Fitting a minibinder to the helical surface of its target

The surface this binder covers is mostly helical. Leucines, alanines and phenylalanines give it broad nonpolar stretches, with an arginine and neighbouring glutamates lying among them. It belongs to a protein listed as angiotensin-converting enzyme 2 from Pentapetalae, and the sequence may be only one domain.

Target sequence: MTRQTMICGTAVVLLVHRLIEECLIFNMSKEECMEALSKHANIMPAITSTVWCELEKENKDFFEAYKNTRKEHQTQMVSSSSQKVIPP

Starting binder, 68 residues long: PSRMEQYKLGFFKDSGASPAERRRIRREFRRHAVPLMRLAIAAQRGVSVSDVSDAEAMSVIRAIFAEP

The two are predicted to dock like this:
């Protein structure tokens, strides 16, 4: 019953690392990444959350900047970013 | 942290990857992620990895990122 999870657990962790790196390029939040991986790849959100948190601990400055950039870009970078006019 | 460090160096310099860096990262990503995704799908279905094609794994990967 748990035998299959030995190799699958290791492979899933490596896969999740790769996927998170790509998610950062797509400006995805931790929760968006957890949802997408669960929905499309059937990866347990807990695994994704654990790996994401480990990356945050190793890269605090990057993730802090990423969260700030993401909040601003989420408002602007959405597919309807027609507000390039003079904002306040 | 070595892989994340390499990505971080490229990402932080521009607040985002350049087009050439995105292509390189995506190619490296596909080279390593596709076999892992096949293993994950096979395990979930209870089938051999040989029953899961590269194309099927790529379809899942594309759906995750909602690429047109």
């Amino acid at each position: 019953m748990t035998r299959q999870t030995m190799i699958c657990g290791t492979a899933v962790v490596l896969l999740v690392h790769r996927l998170i790196e790509e998610c950062l390029i797509f400006n995805m939040s931790k929760e968006e990444c957890m949802e997408a991986l669960s929905k499309h790849a059937n990866i347990m959100p807990a695994i994704t959350s654990t790996v994401w948190c480990e990356l945050e601990k190793e890269n605090k400055d990057f993730f802090e900047a990423y969260k700030n950039t993401r909040k601003e870009h989420q408002t602007q970078m959405v597919s309807s970013s027609s507000q390039k006019v003079i904002p306040p | 942290p070595s892989r994340m460090e390499q990505y971080k160096l490229g990402f932080f310099k521009d607040s985002g990857a350049s087009p050439a860096e995105r292509r390189r990262i995506r190619r490296e990503f596909r080279r390593h992620a596709v076999p892992l995704m096949r293993l994950a799908i096979a395990a979930q279905r209870g089938v051999s990895v040989s029953d899961v094609s590269d194309a099927e794994a790529m379809s899942v990967i594309r759906a995750i990122f909602a690429e047109p």

Every complex described here is a computer model, so both the structures and the binding outcomes are predictions and not measurements.

At the start, the binder's opening loop lies over the region around target Leu24, Asn59 and Phe62. Its first helix follows the target from Cys8 to Glu22, and its second meets target residues including Leu19, Phe26 and His40. Each design is made from the running best, initially this starting binder, and compared with it.

Binder Ala40, in the first helix, only grazes target Val12 and Leu15. Could A40R cost the binder some of its grip on the target?

Result: Yes, the predicted grip loosens, and Ala40 stays. The variant has no reliable modelled position, so its contacts are unknown. A long, charged arginine is probably a poor match for this nonpolar patch.

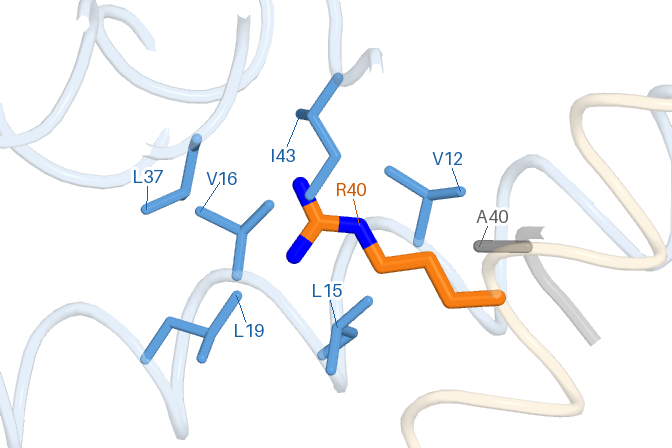
A40R near target Val12, Leu15 and Leu19, with the old side chain gray, the new one orange and target residues blue. These views use one predicted model apiece and draw its polar contacts as dashes; the text counts only contacts that most of the models share.

Binder Arg3, in the opening loop, sits near the like charge of target Arg18. Binder Phe65, in the second helix, rests against target Leu19, Glu22, Cys23, Phe26 and Met28. How should the variant with R3Q and F65W be ranked against the running best?

Result: Below it in predicted binding, so neither change is kept. The complex is too uncertain to read. Removing a charge repulsion would ordinarily help, which casts suspicion on the tryptophan, but this pair cannot separate the two effects.

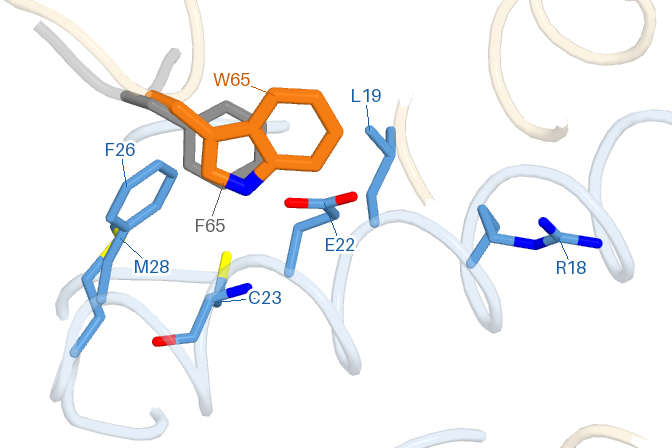
F65W among target Arg18, Leu19, Glu22, Cys23, Phe26 and Met28.

Is the interaction likely to be reinforced by F65W alone, which enlarges the binder ring lying against target Leu19, Glu22, Cys23, Phe26 and Met28?

Result: No, it is predicted to be undermined, and Phe65 stays. No dependable arrangement emerges, but the tryptophan is now seen to be enough for a setback by itself. Its double ring may be too bulky for a site that accommodates phenylalanine.

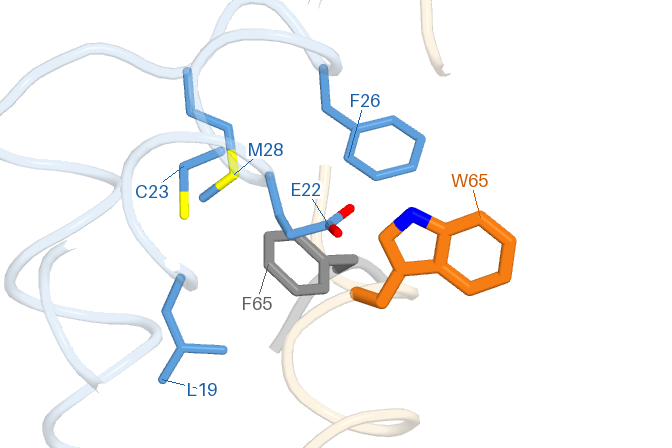
F65W with target Leu19, Glu22, Cys23, Phe26 and Met28.

Binder Ala33, in the first helix, just brushes target Leu15. True or false: would A33W cost the binder some of its binding?

Result: True, binding is lost in the prediction, and the change is dropped. Where the tryptophan would settle is unclear. A lightly touching alanine need not have empty space beside it, and a large ring here could push the helices apart.

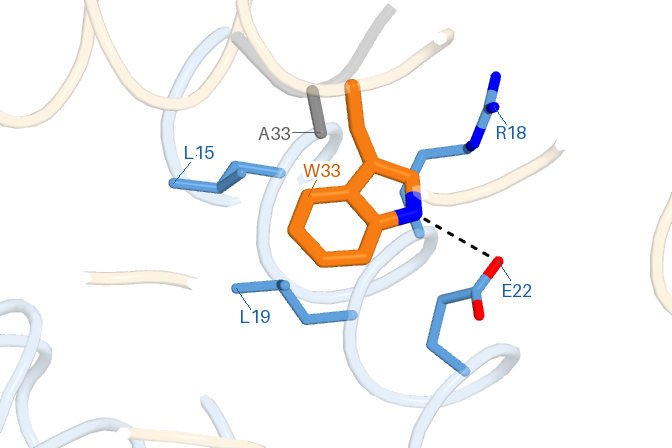
A33W beside target Leu15, Arg18, Leu19 and Glu22.

In the binder's loop, Met4 lies against target Leu24, Leu55, Asn59, Phe62 and Phe63, while binder Lys8 touches target Asn59 and Phe62 and hydrogen bonds to the former. In terms of binding, is the variant with M4R and K8R an improvement or a regression?

Result: Neither; it is predicted to perform on par, and the running best stands. The binder moves, bringing Arg4 against target Phe26 and Arg8 against target Ile25. Binder Arg3 leaves the like charge of target Arg18, and binder Tyr7 stops packing against target Ile25. The loop seems able to trade one set of contacts for another of similar worth.

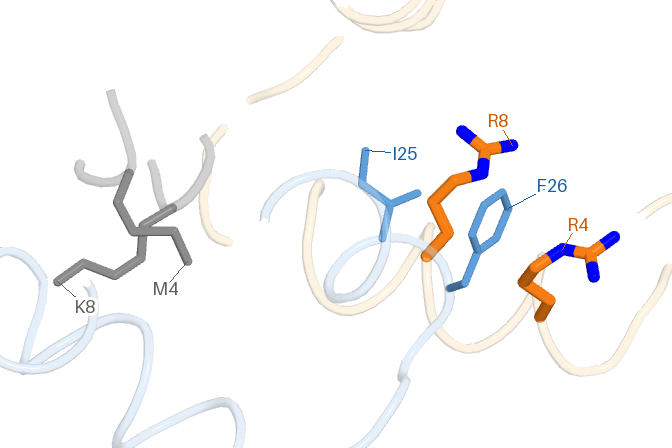
M4R and K8R with target Ile25 and Phe26.

Along the first helix, binder Phe29 meets target Arg18, Leu19 and Glu22, and binder Leu36 meets target Ala11, Leu14 and Leu15. Could F29W with L36I weaken the binder's hold?

Result: Yes, the computed hold weakens, and both changes are left behind. There is no trustworthy model of the new contacts. Tryptophan adds bulk and isoleucine branches closer to the backbone, so either could disturb the fit.

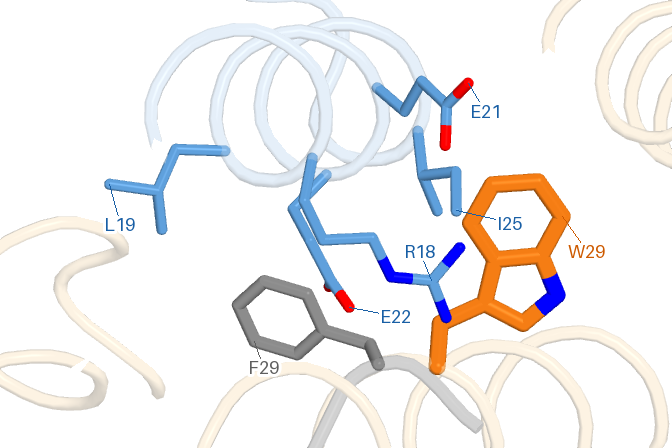
F29W near target Arg18, Leu19, Glu21, Glu22 and Ile25.

F65Y adds a hydroxyl to the binder ring nestled among target Leu19, Glu22, Cys23, Phe26 and Met28. Where should this variant rank against the running best?

Result: Lower in predicted binding, so Phe65 remains. The variant cannot be placed with confidence. Burying a hydroxyl is costly unless it finds a hydrogen bond partner, and with tryptophan also faring poorly, this site appears to prefer the size and nonpolar character of phenylalanine.

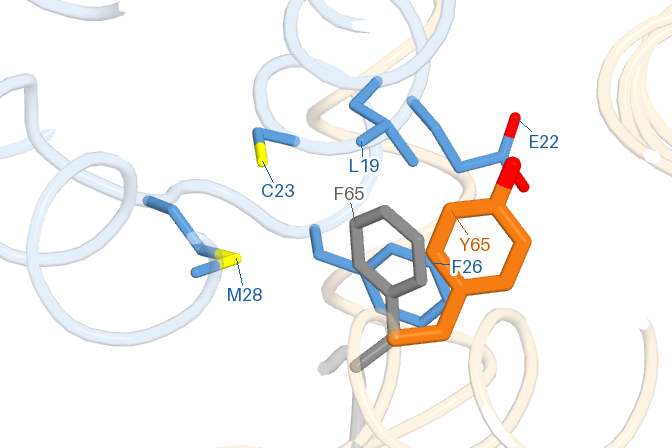
F65Y among target Leu19, Glu22, Cys23, Phe26 and Met28.

Binder Lys8 hydrogen bonds to target Asn59 and leans on target Phe62, while binder Leu36 covers target Ala11, Leu14 and Leu15. Are K8L and L36F together likely to reinforce the interaction?

Result: No, they are expected to undermine it, and neither is retained. The new contacts are uncertain. Leucine lacks lysine's polar tip, and a rigid ring at binder position 36 may crowd the target helix, but the blame cannot be assigned to one change.

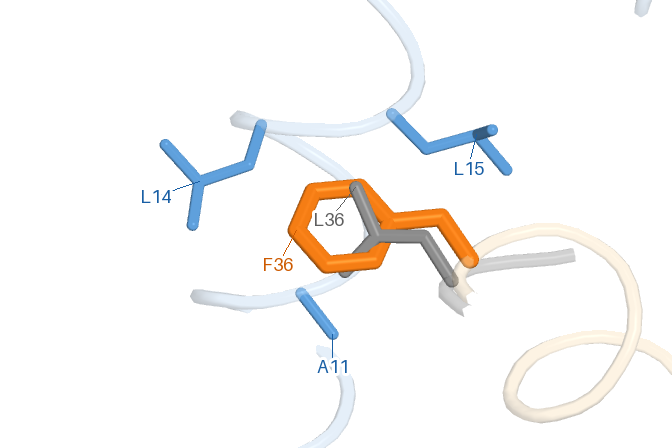
L36F facing target Ala11, Leu14 and Leu15.

Binder Tyr7, in the loop, hydrogen bonds to the backbone of target Glu21 and touches target Ile25. Binder Ala40 hardly reaches target Val12 and Leu15. True or false: would Y7G with A40V cost some binding?

Result: False; the design gains predicted binding and becomes the running best. Val40 fits against target Ala11, Val12 and Leu15, while Gly7 has no lasting contact. The binder shifts, its Phe12 reaching target Leu24 and its Arg3 leaving target Arg18. Target Asn59 loses its contact with binder Met4 and its hydrogen bond with binder Lys8. Valine plausibly fills a nonpolar gap unsuited to arginine, and glycine may let the loop resettle, though their shares of the gain are unknown.

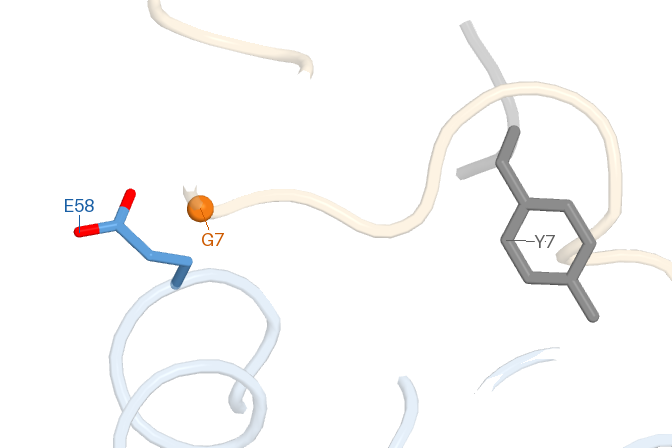
Y7G with target Glu58.

Binder Phe12, in the loop, now rests on target Glu21 and Leu24, whereas binder Ala66, past the second helix, has no regular target partner. Is the variant with F12L and A66G a step forward or back in binding?

Result: Neither; predicted binding is about level, and the changes are not carried forward. The binder repositions, and neither new residue keeps in touch with the target. The ring's contacts may be dispensable here, although the contacts alone do not explain the even outcome.

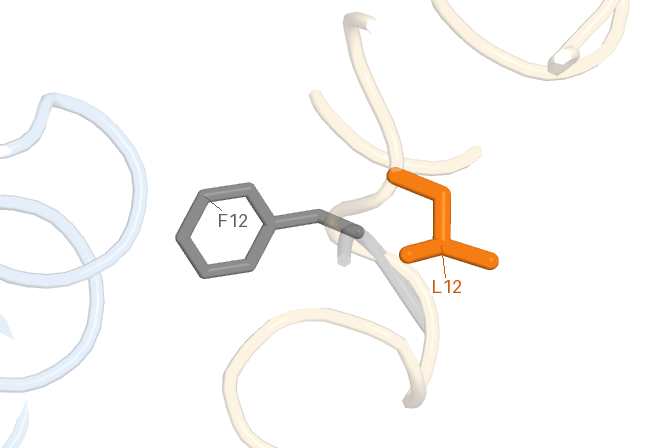
F12L, with no target residue near enough to be drawn.

Binder Phe29 lies against target Arg18, Leu19 and Glu22. Could the smaller side chain of F29L cost the binder some grip?

Result: No, the predicted grip tightens, and F29L joins the running best. Leu29 sits against target Glu21 and Glu22. Binder Arg30 now touches target Glu22 and forms a salt bridge with it, while binder Val60 loses target His40. The smaller nonpolar side chain may preserve packing while making room for the neighbouring charge pair.

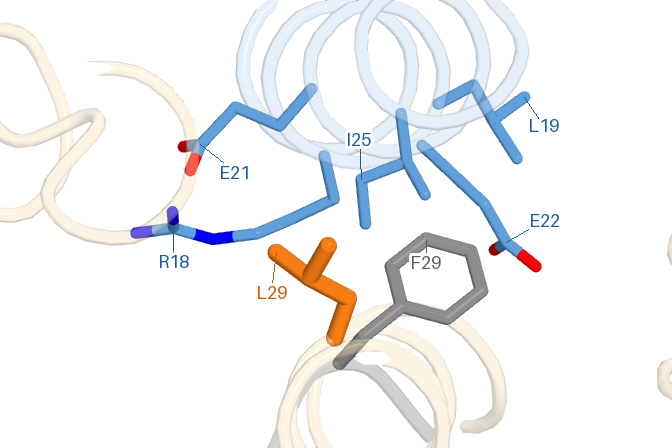
F29L beside target Arg18, Leu19, Glu21, Glu22 and Ile25.

Binder Leu29 contacts target Glu21 and Glu22, and binder Phe65 contacts target Glu22, Cys23, Phe26 and Met28. How should a design with L29Q and F65Y rank against the running best?

Result: Far below it in predicted binding, and both changes are discarded. No credible placement is found. Each change puts a polar group where a nonpolar side chain was packed. F65Y is already unfavorable alone in the starting binder, so how much the glutamine adds to the loss remains open.

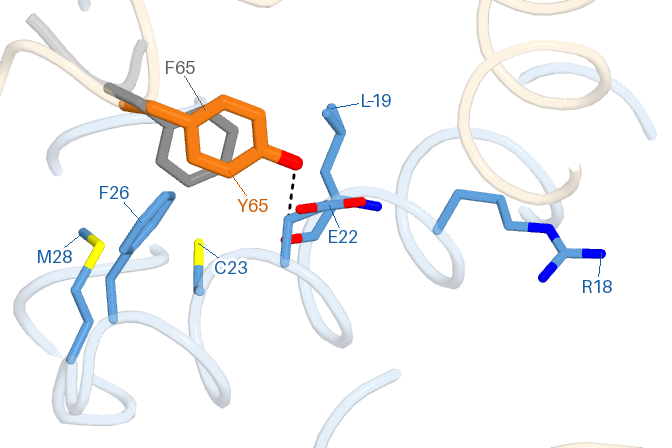
F65Y near target Arg18, Leu19, Glu22, Cys23, Phe26 and Met28.

Binder Arg26, in the first helix, lies along target Glu22, Ile25 and Phe26. Is the interaction likely to be reinforced by R26E?

Result: No, it is predicted to be severely undermined, and Arg26 stays. Glu26 holds no stable contact, and the binder shifts. Its Arg30 loses the salt bridge to target Glu22, and its Leu29 leaves target Glu21. New contacts from binder Met4, Ile25 and Val60 to target Asn59, Glu22 and His40, respectively, do not compensate. The likely cause is repulsion between the new negative charge and the target's glutamates.

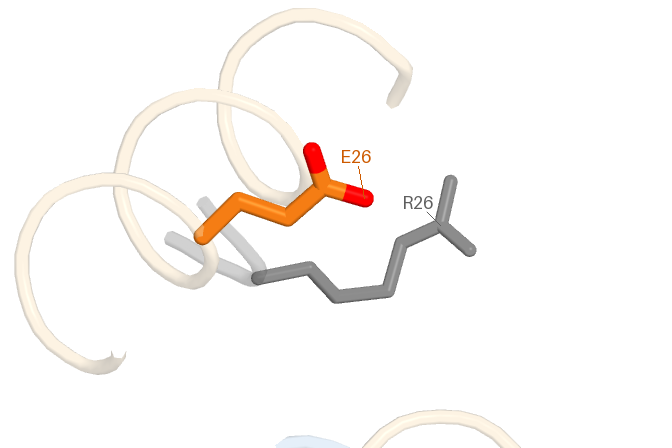
R26E, with no target residue within drawing distance.

Binder Gly7 only skims target Glu58 and Asn59. True or false: would G7Y, which restores the starting tyrosine, cost some binding?

Result: True, predicted binding falls, and Gly7 is kept. Tyr7 settles against target Glu21, and binder Leu9 loses its own contact there. This single change suggests that glycine is useful in itself, perhaps because its flexibility and lack of a side chain let neighbouring loop residues sit better.

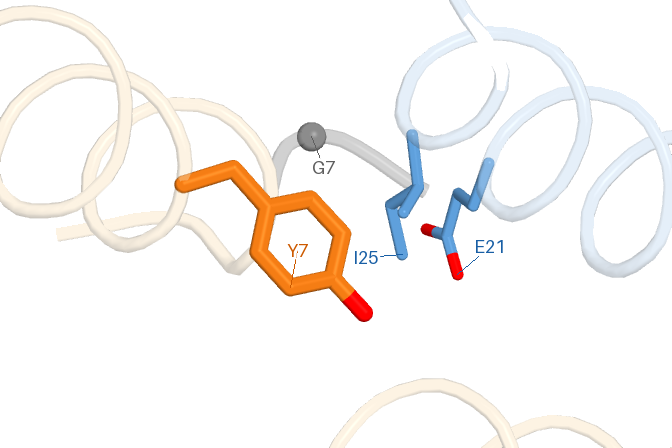
G7Y with target Glu21 and Ile25.

Binder Glu5, in the loop, makes only glancing contact with target His17 and Glu21. In terms of binding, is E5D an improvement or a regression?

Result: Neither; it is computed to be on par, and Glu5 remains. The shorter Asp5 has no persistent target contact. Keeping the charge while giving up a marginal touch probably alters little.

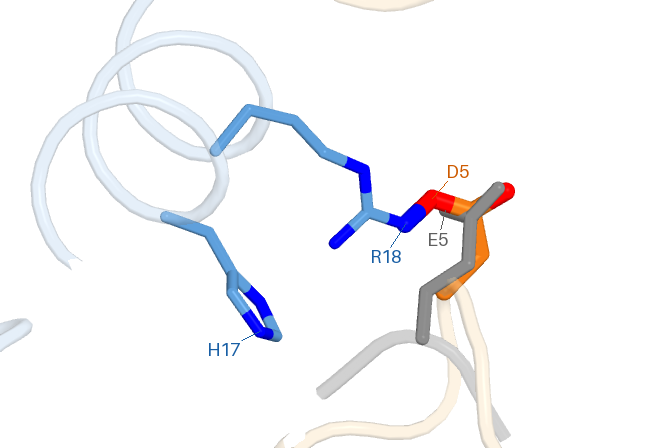
E5D near target His17 and Arg18.

Binder Ser15 is a small polar loop residue with no consistent target contact. Could S15L loosen the binder's grip?

Result: No, the modelled grip tightens, and the change is kept. The binder's new Leu15 presses against target Phe62, Ala65 and Tyr66. It probably helps by covering a largely nonpolar, aromatic patch that serine is too short and polar to use.

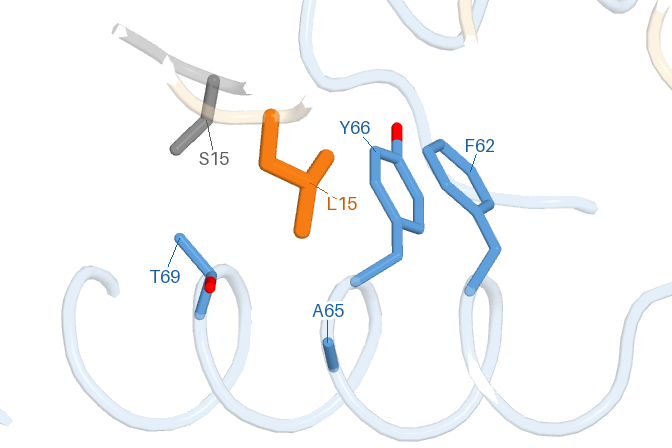
S15L with target Phe62, Ala65, Tyr66 and Thr69.

The best design overall carries Y7G, S15L, F29L and A40V, and its predicted binding is far better than that of the starting binder.

Final sequence: PSRMEQGKLGFFKDLGASPAERRRIRRELRRHAVPLMRLVIAAQRGVSVSDVSDAEAMSVIRAIFAEP

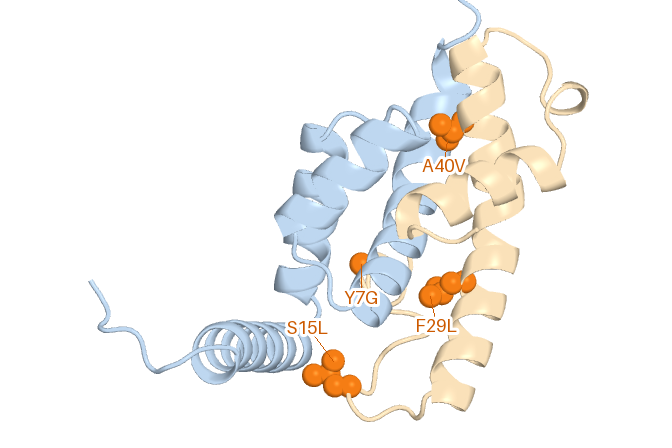
The whole final complex, with the target pale blue, the binder pale orange and the side chains that differ from the start as orange spheres.

What does this target want from a binder? In the final, confidently modelled interface, much of the contact is nonpolar, and the predictions favor side chains of closely matched size. They favor phenylalanine at binder position 65, against target Leu19, Cys23, Phe26 and Met28, and leucine at binder position 15, against target Phe62 and Tyr66. Binder Leu36 and Val40 cover the patch around target Ala11 and Leu15, though neither residue's contribution is isolated. Binder Met37 and Ile64 add packing that no change tests.

Around target Glu21 and Glu22, the predictions favor leucine at binder position 29 and positive charge nearby, with binder Arg26 and Arg30 both forming salt bridges to Glu22. In the loop they favor glycine at position 7, within a stretch that makes backbone hydrogen bonds with target His17, Glu21 and Asn59.

On the same predicted evidence, the things to avoid in the binder are a negative charge at position 26, arginine at 40, tryptophan at 33, tyrosine at 7, and a larger or more polar ring at 65.